A phenylalanine, the only aromatic residue of the site, lies on a strand beside a helix rich in valine and leucine, with several lysines nearby. The site belongs to a DUF1659 domain-containing protein from Lactobacillus, and the binder is a nanobody. Every structure here is modelled, so read each effect on binding as a prediction and not a measurement.

The target sequence, possibly one domain of the protein: MKTNLVEQSVKFGFSGAKYKDNLKERTFKNLKLDADAQKVAQVGRALSTLQKDDGLQSAMLIQHHELELDANE

The starting nanobody: QVQLVESGGRLVQTGGSLRLSCAASGDWSNRSVEGWFRQAPGKEREFVAAIYWGGEMEYYADSVAGRFTISRDNAKNTVALQMNSLKPEDTAIYYCAAPSEGHKQPYAEYWGQGTQVTVSS

Numbering runs sequentially along each chain, with no antibody scheme. At the start, the binder's V33 (CDR1), Y52 (CDR2), P99 and Y107 (CDR3), and framework F37 and F47 line the target helix from K39 to Q51. In CDR2, E56 and M57 meet the target loop at K32 and L31, and Y59 touches the target's phenylalanine, F28, and V43. Each variant is made from, and compared with, the baseline, meaning the best design so far. All mutations are in the binder.

It seems that G55->A, placed in the starting design, is unfavorable to predicted binding. This CDR2 glycine only grazes the target's K32, and with alanine the model finds no reliable binding pose. The contacts do not explain why an added methyl group costs this much.

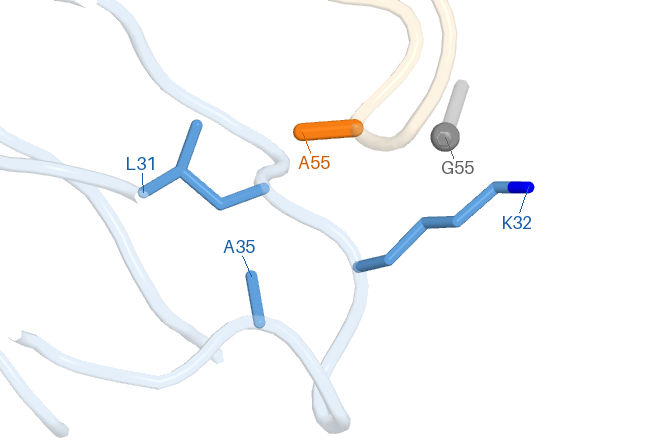
G55->A near target L31, K32 and A35, with the old side chain gray, the new one orange and target residues blue. These views use one predicted model apiece and draw its polar contacts as dashes; the text counts only contacts that most of the models share.

Note on G55->D: predicted binding goes up. The glancing contact becomes a hydrogen bond from the binder's backbone to target K32. A negative charge plausibly suits the neighboring target lysines, K32 and K39, although no salt bridge appears. D55 joins the baseline.

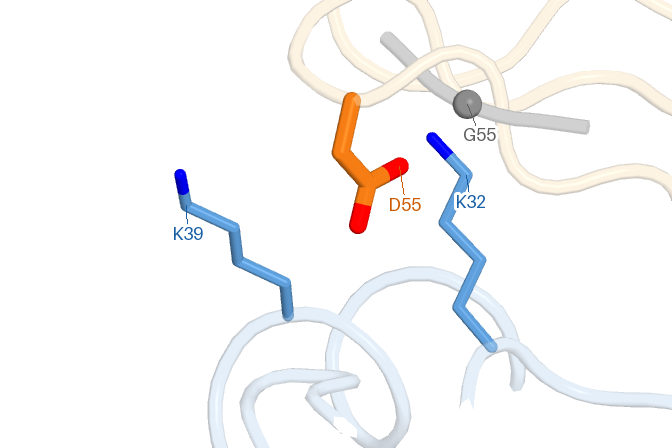
G55->D with target K32 and K39.

Judged against the baseline, the M57->Q variant is predicted to hold the target more firmly. In this baseline the methionine rests against target L31, K32 and A35. Glutamine keeps the L31 contact and hydrogen-bonds to the backbone of K32. Its similar length and amide tip probably let it pack while also satisfying an exposed polar group of the loop. Q57 is carried forward.

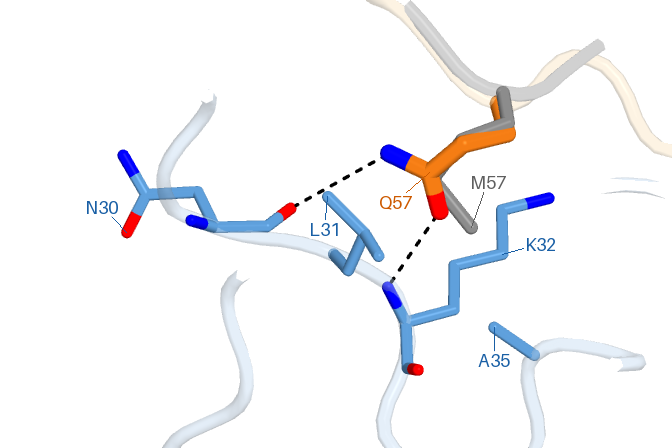
M57->Q beside the target loop at N30, L31, K32 and A35.

In the model, V33->L seems inconsequential for binding. Leucine keeps this CDR1 position's contacts with target V43 and A46 and extends to L47, but the hydrogen bond from binder D55 to target K32 disappears. The gain and loss may cancel, and V33 stays.

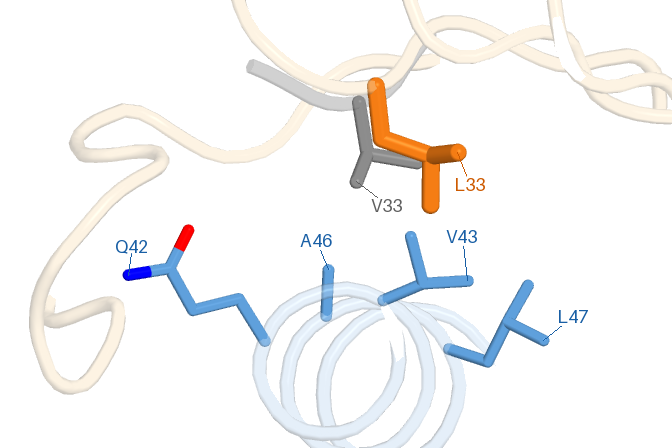
V33->L facing target Q42, V43, A46 and L47.

With Q57->L, predicted binding goes down sharply. Leucine lies against target K32 and A35, giving up both the L31 contact and the bond to the K32 backbone. Elsewhere, binder D55 gains a salt bridge to target K39 and binder Y59 reaches target F12, without making up the loss. A branched, nonpolar side chain appears to fit this loop poorly, so glutamine remains.

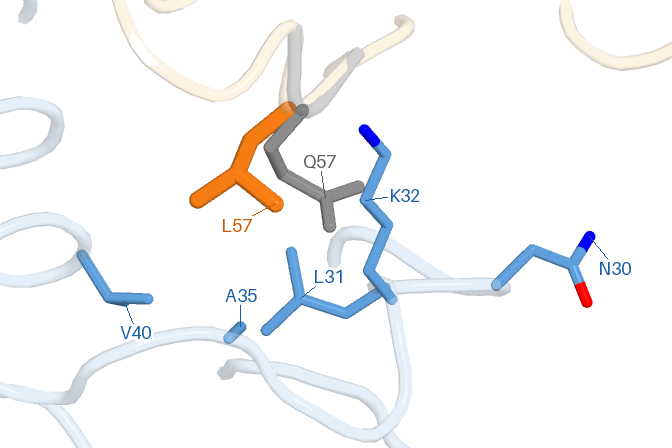
Q57->L among target N30, L31, K32, A35 and V40.

Against the baseline, the modelled hold of Y107->F is neither firmer nor looser. The CDR3 tyrosine leans on target T49, whereas phenylalanine, lacking the hydroxyl, makes no consistent contact. That contact evidently contributes little, and the baseline is unchanged.

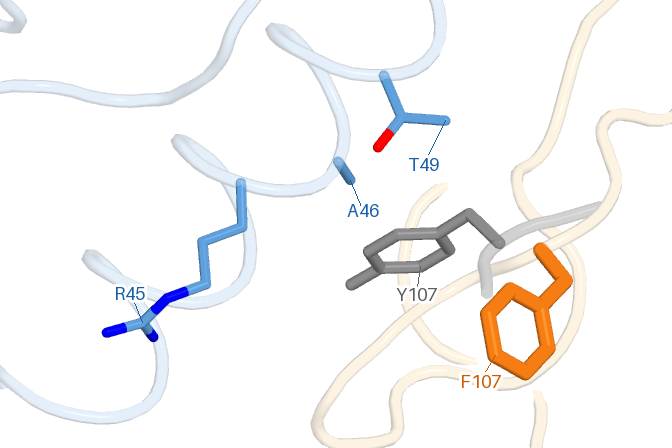
Y107->F near target R45, A46 and T49.

It seems that Y59->Q is strongly unfavorable to predicted binding. The tyrosine sits against target F28, L31 and V43, a hydrophobic patch where strand, loop and helix meet. With glutamine, no dependable pose emerges. A flexible polar side chain is probably a poor replacement for a broad ring here, and the mutation is dropped.

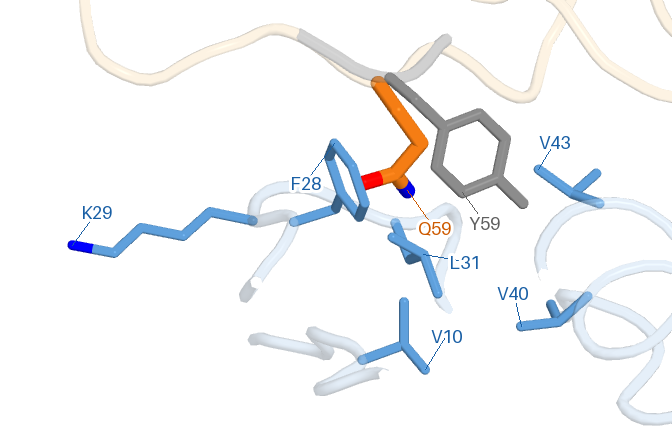
Y59->Q laid onto the baseline pose, with target V10, F28, L31, V40 and V43.

Note on Y59->I: computed binding falls steeply. Isoleucine still touches target F28 and V43 and picks up L47, but it loses L31. Hydrophobicity alone appears insufficient, and the tyrosine's reach and flat shape may be what bridges the patch. Y59 is kept.

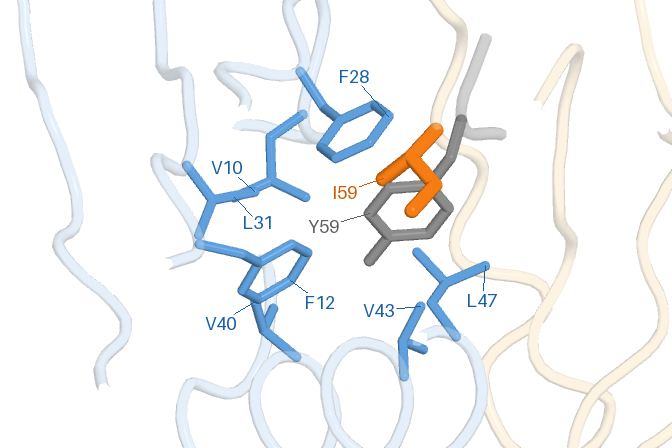
Y59->I with target F12, F28, L31, V43 and L47.

The V33->W variant's predicted hold is far looser than the baseline's. Valine fits against target V43 and A46, while tryptophan leaves the complex without a trustworthy pose. Since leucine is tolerated, the likely limit is space: an indole may be too bulky to sit this close to the helix. Valine stays.

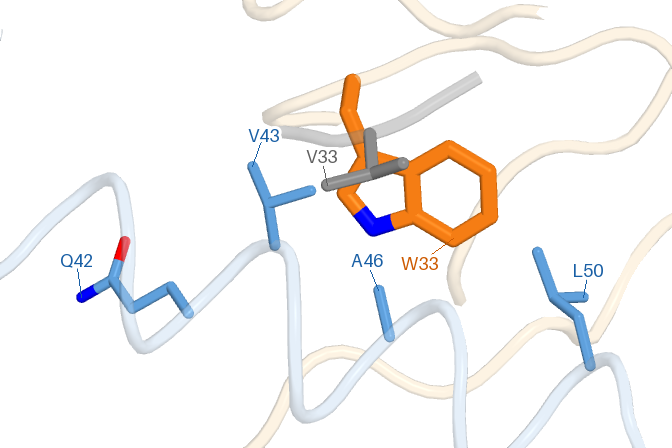
V33->W opposite target Q42, V43, A46 and L50.

Placed in the baseline, Y59->G appears very unfavorable to modelled binding. It removes the whole side chain that covers target F28, L31 and V43, and the model cannot place the binder with confidence. The missing nonpolar surface is the likely cause, and the variant is set aside.

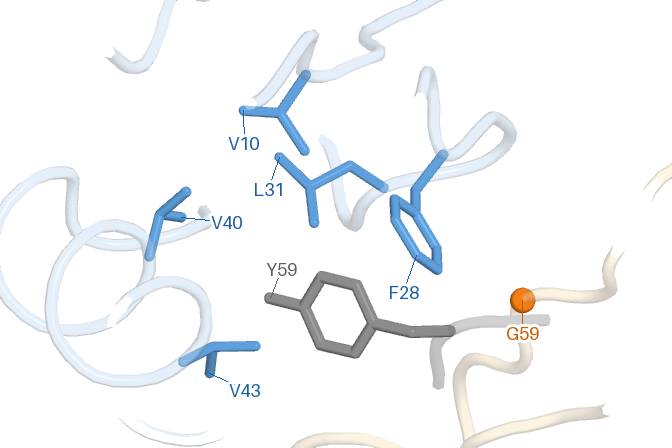
Y59->G with target V10, F28, L31, V40 and V43.

For Y59->V, expected binding also drops a long way, again with no reliable pose. Valine is nonpolar but shorter even than isoleucine, and presumably cannot span target F28, L31 and V43 as the ring does. The baseline keeps its tyrosine.

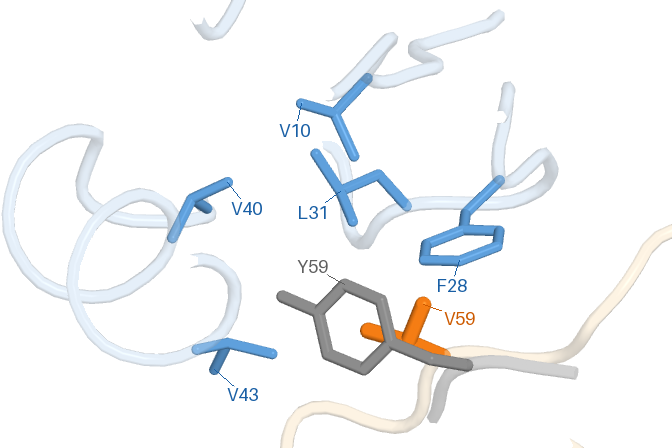
Y59->V beside target V10, F28, L31, V40 and V43.

Judged against the baseline, Y107->I leaves the predicted hold about the same. Isoleucine loses the tyrosine's contact with target T49, and the neighboring binder residue P106 takes it up. Together with the phenylalanine result, this suggests a permissive position. Y107 is retained.

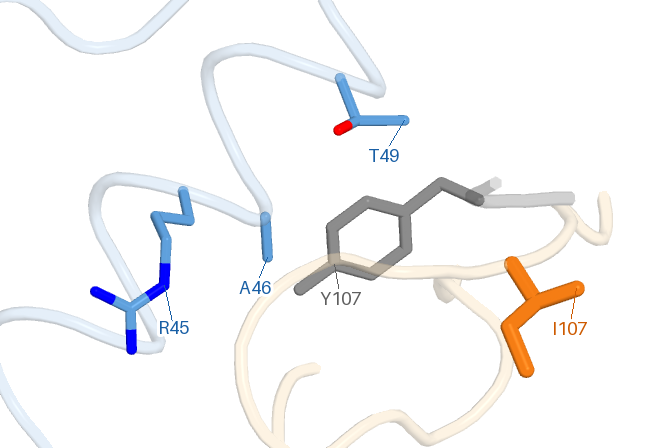
Y107->I near target R45, A46 and T49.

A98->S seems to make no difference to predicted binding. At this CDR3 position, alanine and serine alike only brush target L50, and the added hydroxyl finds no partner on the target. Alanine remains.

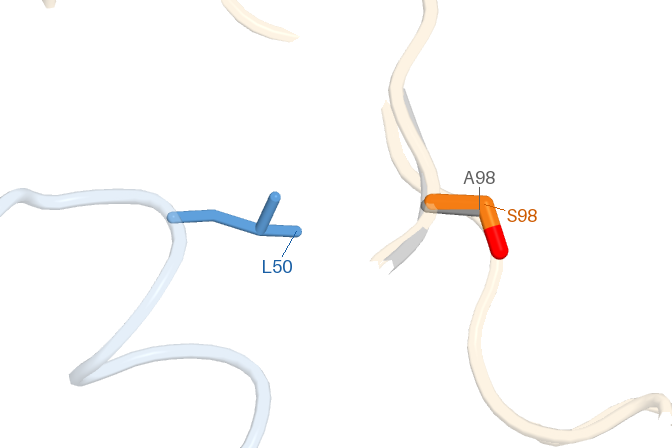
A98->S next to target L50.

Note on S32->L: modelled binding stays put. The binder's CDR1 serine has no lasting contact with the target, while leucine reaches target Q42. Laying a nonpolar group against a polar side chain probably earns little, and the mutation is not adopted.

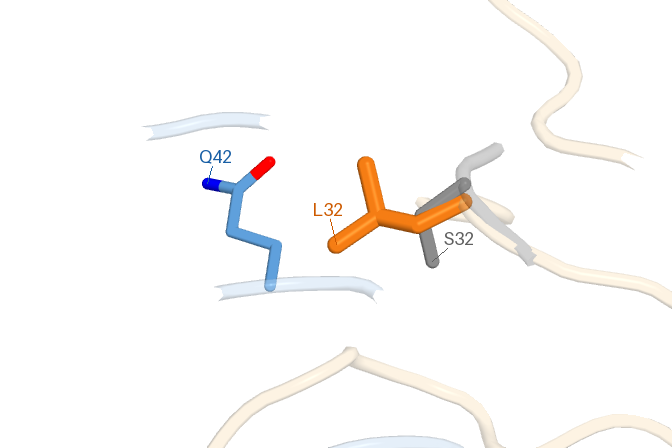
Binder S32->L with target Q42.

The H103->N variant is predicted to hold the target about as firmly as the baseline does. The CDR3 histidine packs against target Q42 and hydrogen-bonds to it, and the shorter asparagine keeps neither interaction. The bond may be worth little because water can replace it. H103 stays.

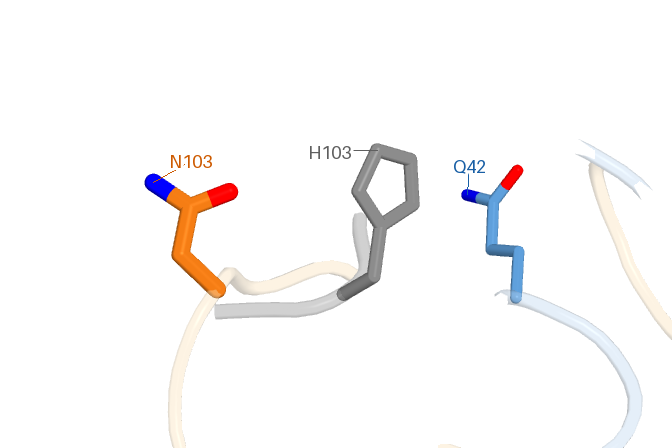
H103->N with target Q42.

It seems that G54->S, placed in the baseline, is favorable to predicted binding. This CDR2 glycine makes no consistent target contact, whereas serine hydrogen-bonds to target K39. A small polar residue can engage the lysine with little added bulk, which plausibly explains the gain. S54 joins D55 and Q57 in the baseline.

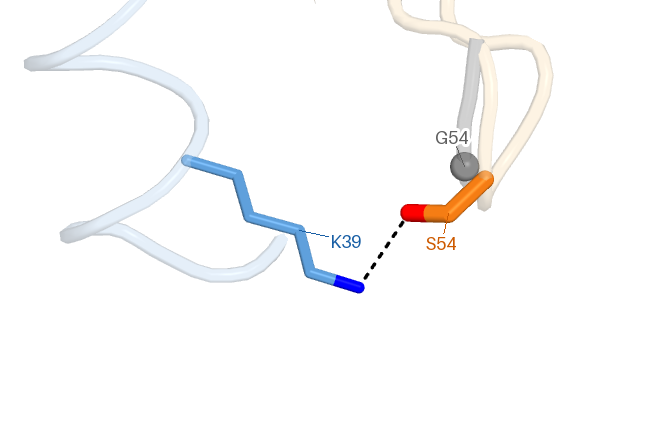
G54->S with target K39.

With D55->E, computed binding goes down. Glutamate preserves the backbone hydrogen bond to target K32, and its extra length lets it lie along target K39 and form a salt bridge. However, binder S54 loses its own bond to K39. The two binder residues may compete for the lysine, with the salt bridge the poorer trade. D55 is kept.

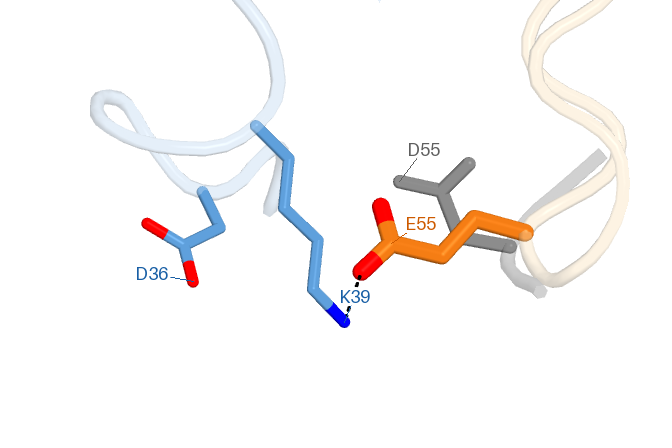
D55->E near target D36 and K39.

Against the baseline, the modelled hold of A50->L is neither firmer nor looser. The binder's CDR2 alanine scarcely reaches target L47, and leucine settles against it. The contacts do not show why this closer hydrophobic fit brings no benefit. Alanine stays.

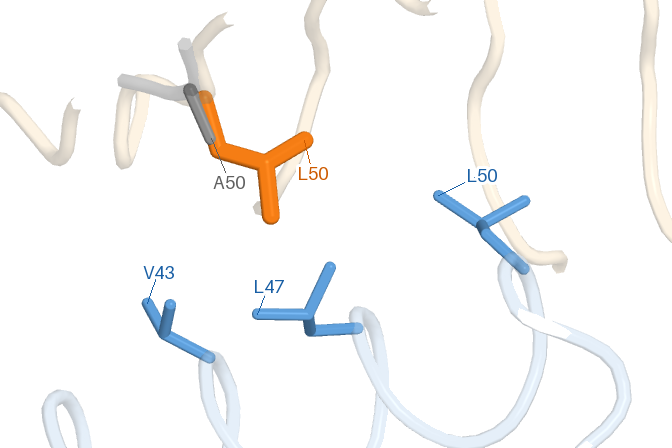
Binder A50->L facing target V43, L47 and L50.

Q57->D appears strongly unfavorable to predicted binding. Glutamine packs against target L31 and bonds to the K32 backbone, but aspartate yields no credible pose. It is shorter and charged, so it probably covers L31 poorly, and it cannot donate a hydrogen bond as an amide can. Q57 remains.

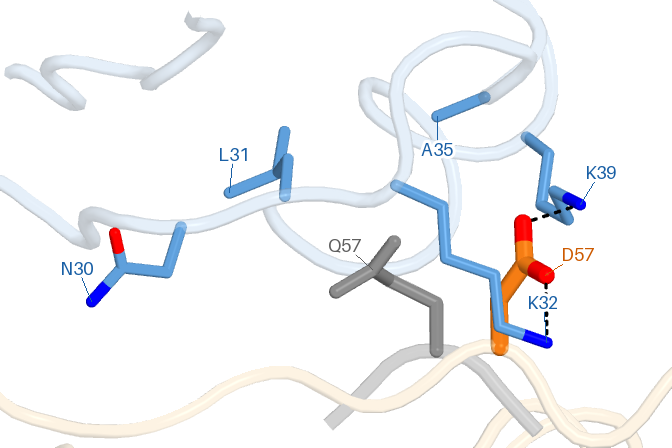
Q57->D among target N30, L31, K32, A35 and K39.

The best design overall is G54->S/G55->D/M57->Q, with all its mutations in CDR2. It is predicted to bind far better than the start, and the modelled interface carries moderate confidence.

Its sequence: QVQLVESGGRLVQTGGSLRLSCAASGDWSNRSVEGWFRQAPGKEREFVAAIYWSDEQEYYADSVAGRFTISRDNAKNTVALQMNSLKPEDTAIYYCAAPSEGHKQPYAEYWGQGTQVTVSS

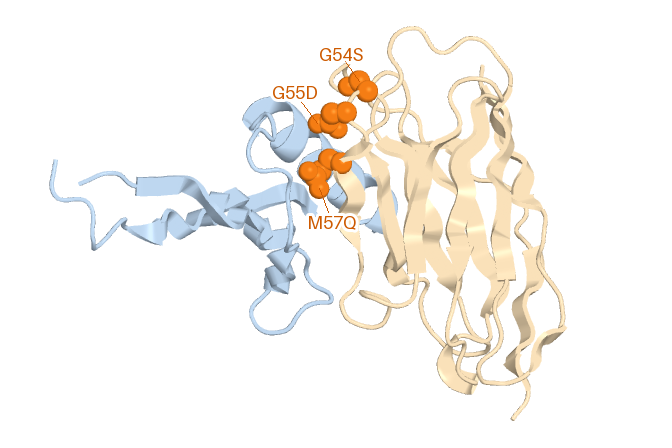
The whole final complex, with the target pale blue, the binder pale orange and the side chains that differ from the start as orange spheres.

The predictions favor a binder that covers the target's hydrophobic surface and meets the adjacent lysines with well-sized polar groups. Binder position 59 appears to need its tyrosine over target F28, L31 and V43, since glutamine, isoleucine, valine and glycine all fare far worse. Other aromatics are untested there. Position 33 suits a modest aliphatic side chain, valine or leucine, against target V43 and A46. In the final model, binder F37, A97 and W111 cover target L50, binder F47 meets target R26, F28 and L47, binder Y52 hydrogen-bonds to target Q42, and binder E109 pairs with target K52. No variant tests these binder residues.

At the polar edge, the models prefer serine at binder position 54 for target K39, aspartate at 55 beside target K32, and glutamine at 57 to reach both L31 and the K32 backbone. They disfavor alanine or glutamate at 55, leucine or aspartate at 57, and tryptophan at 33. The mutations tried at binder positions 32, 50, 98, 103 and 107 change little. Extra packing or a salt bridge to target K39 is not enough to improve predicted binding, particularly when it comes at the cost of an existing CDR2 hydrogen bond.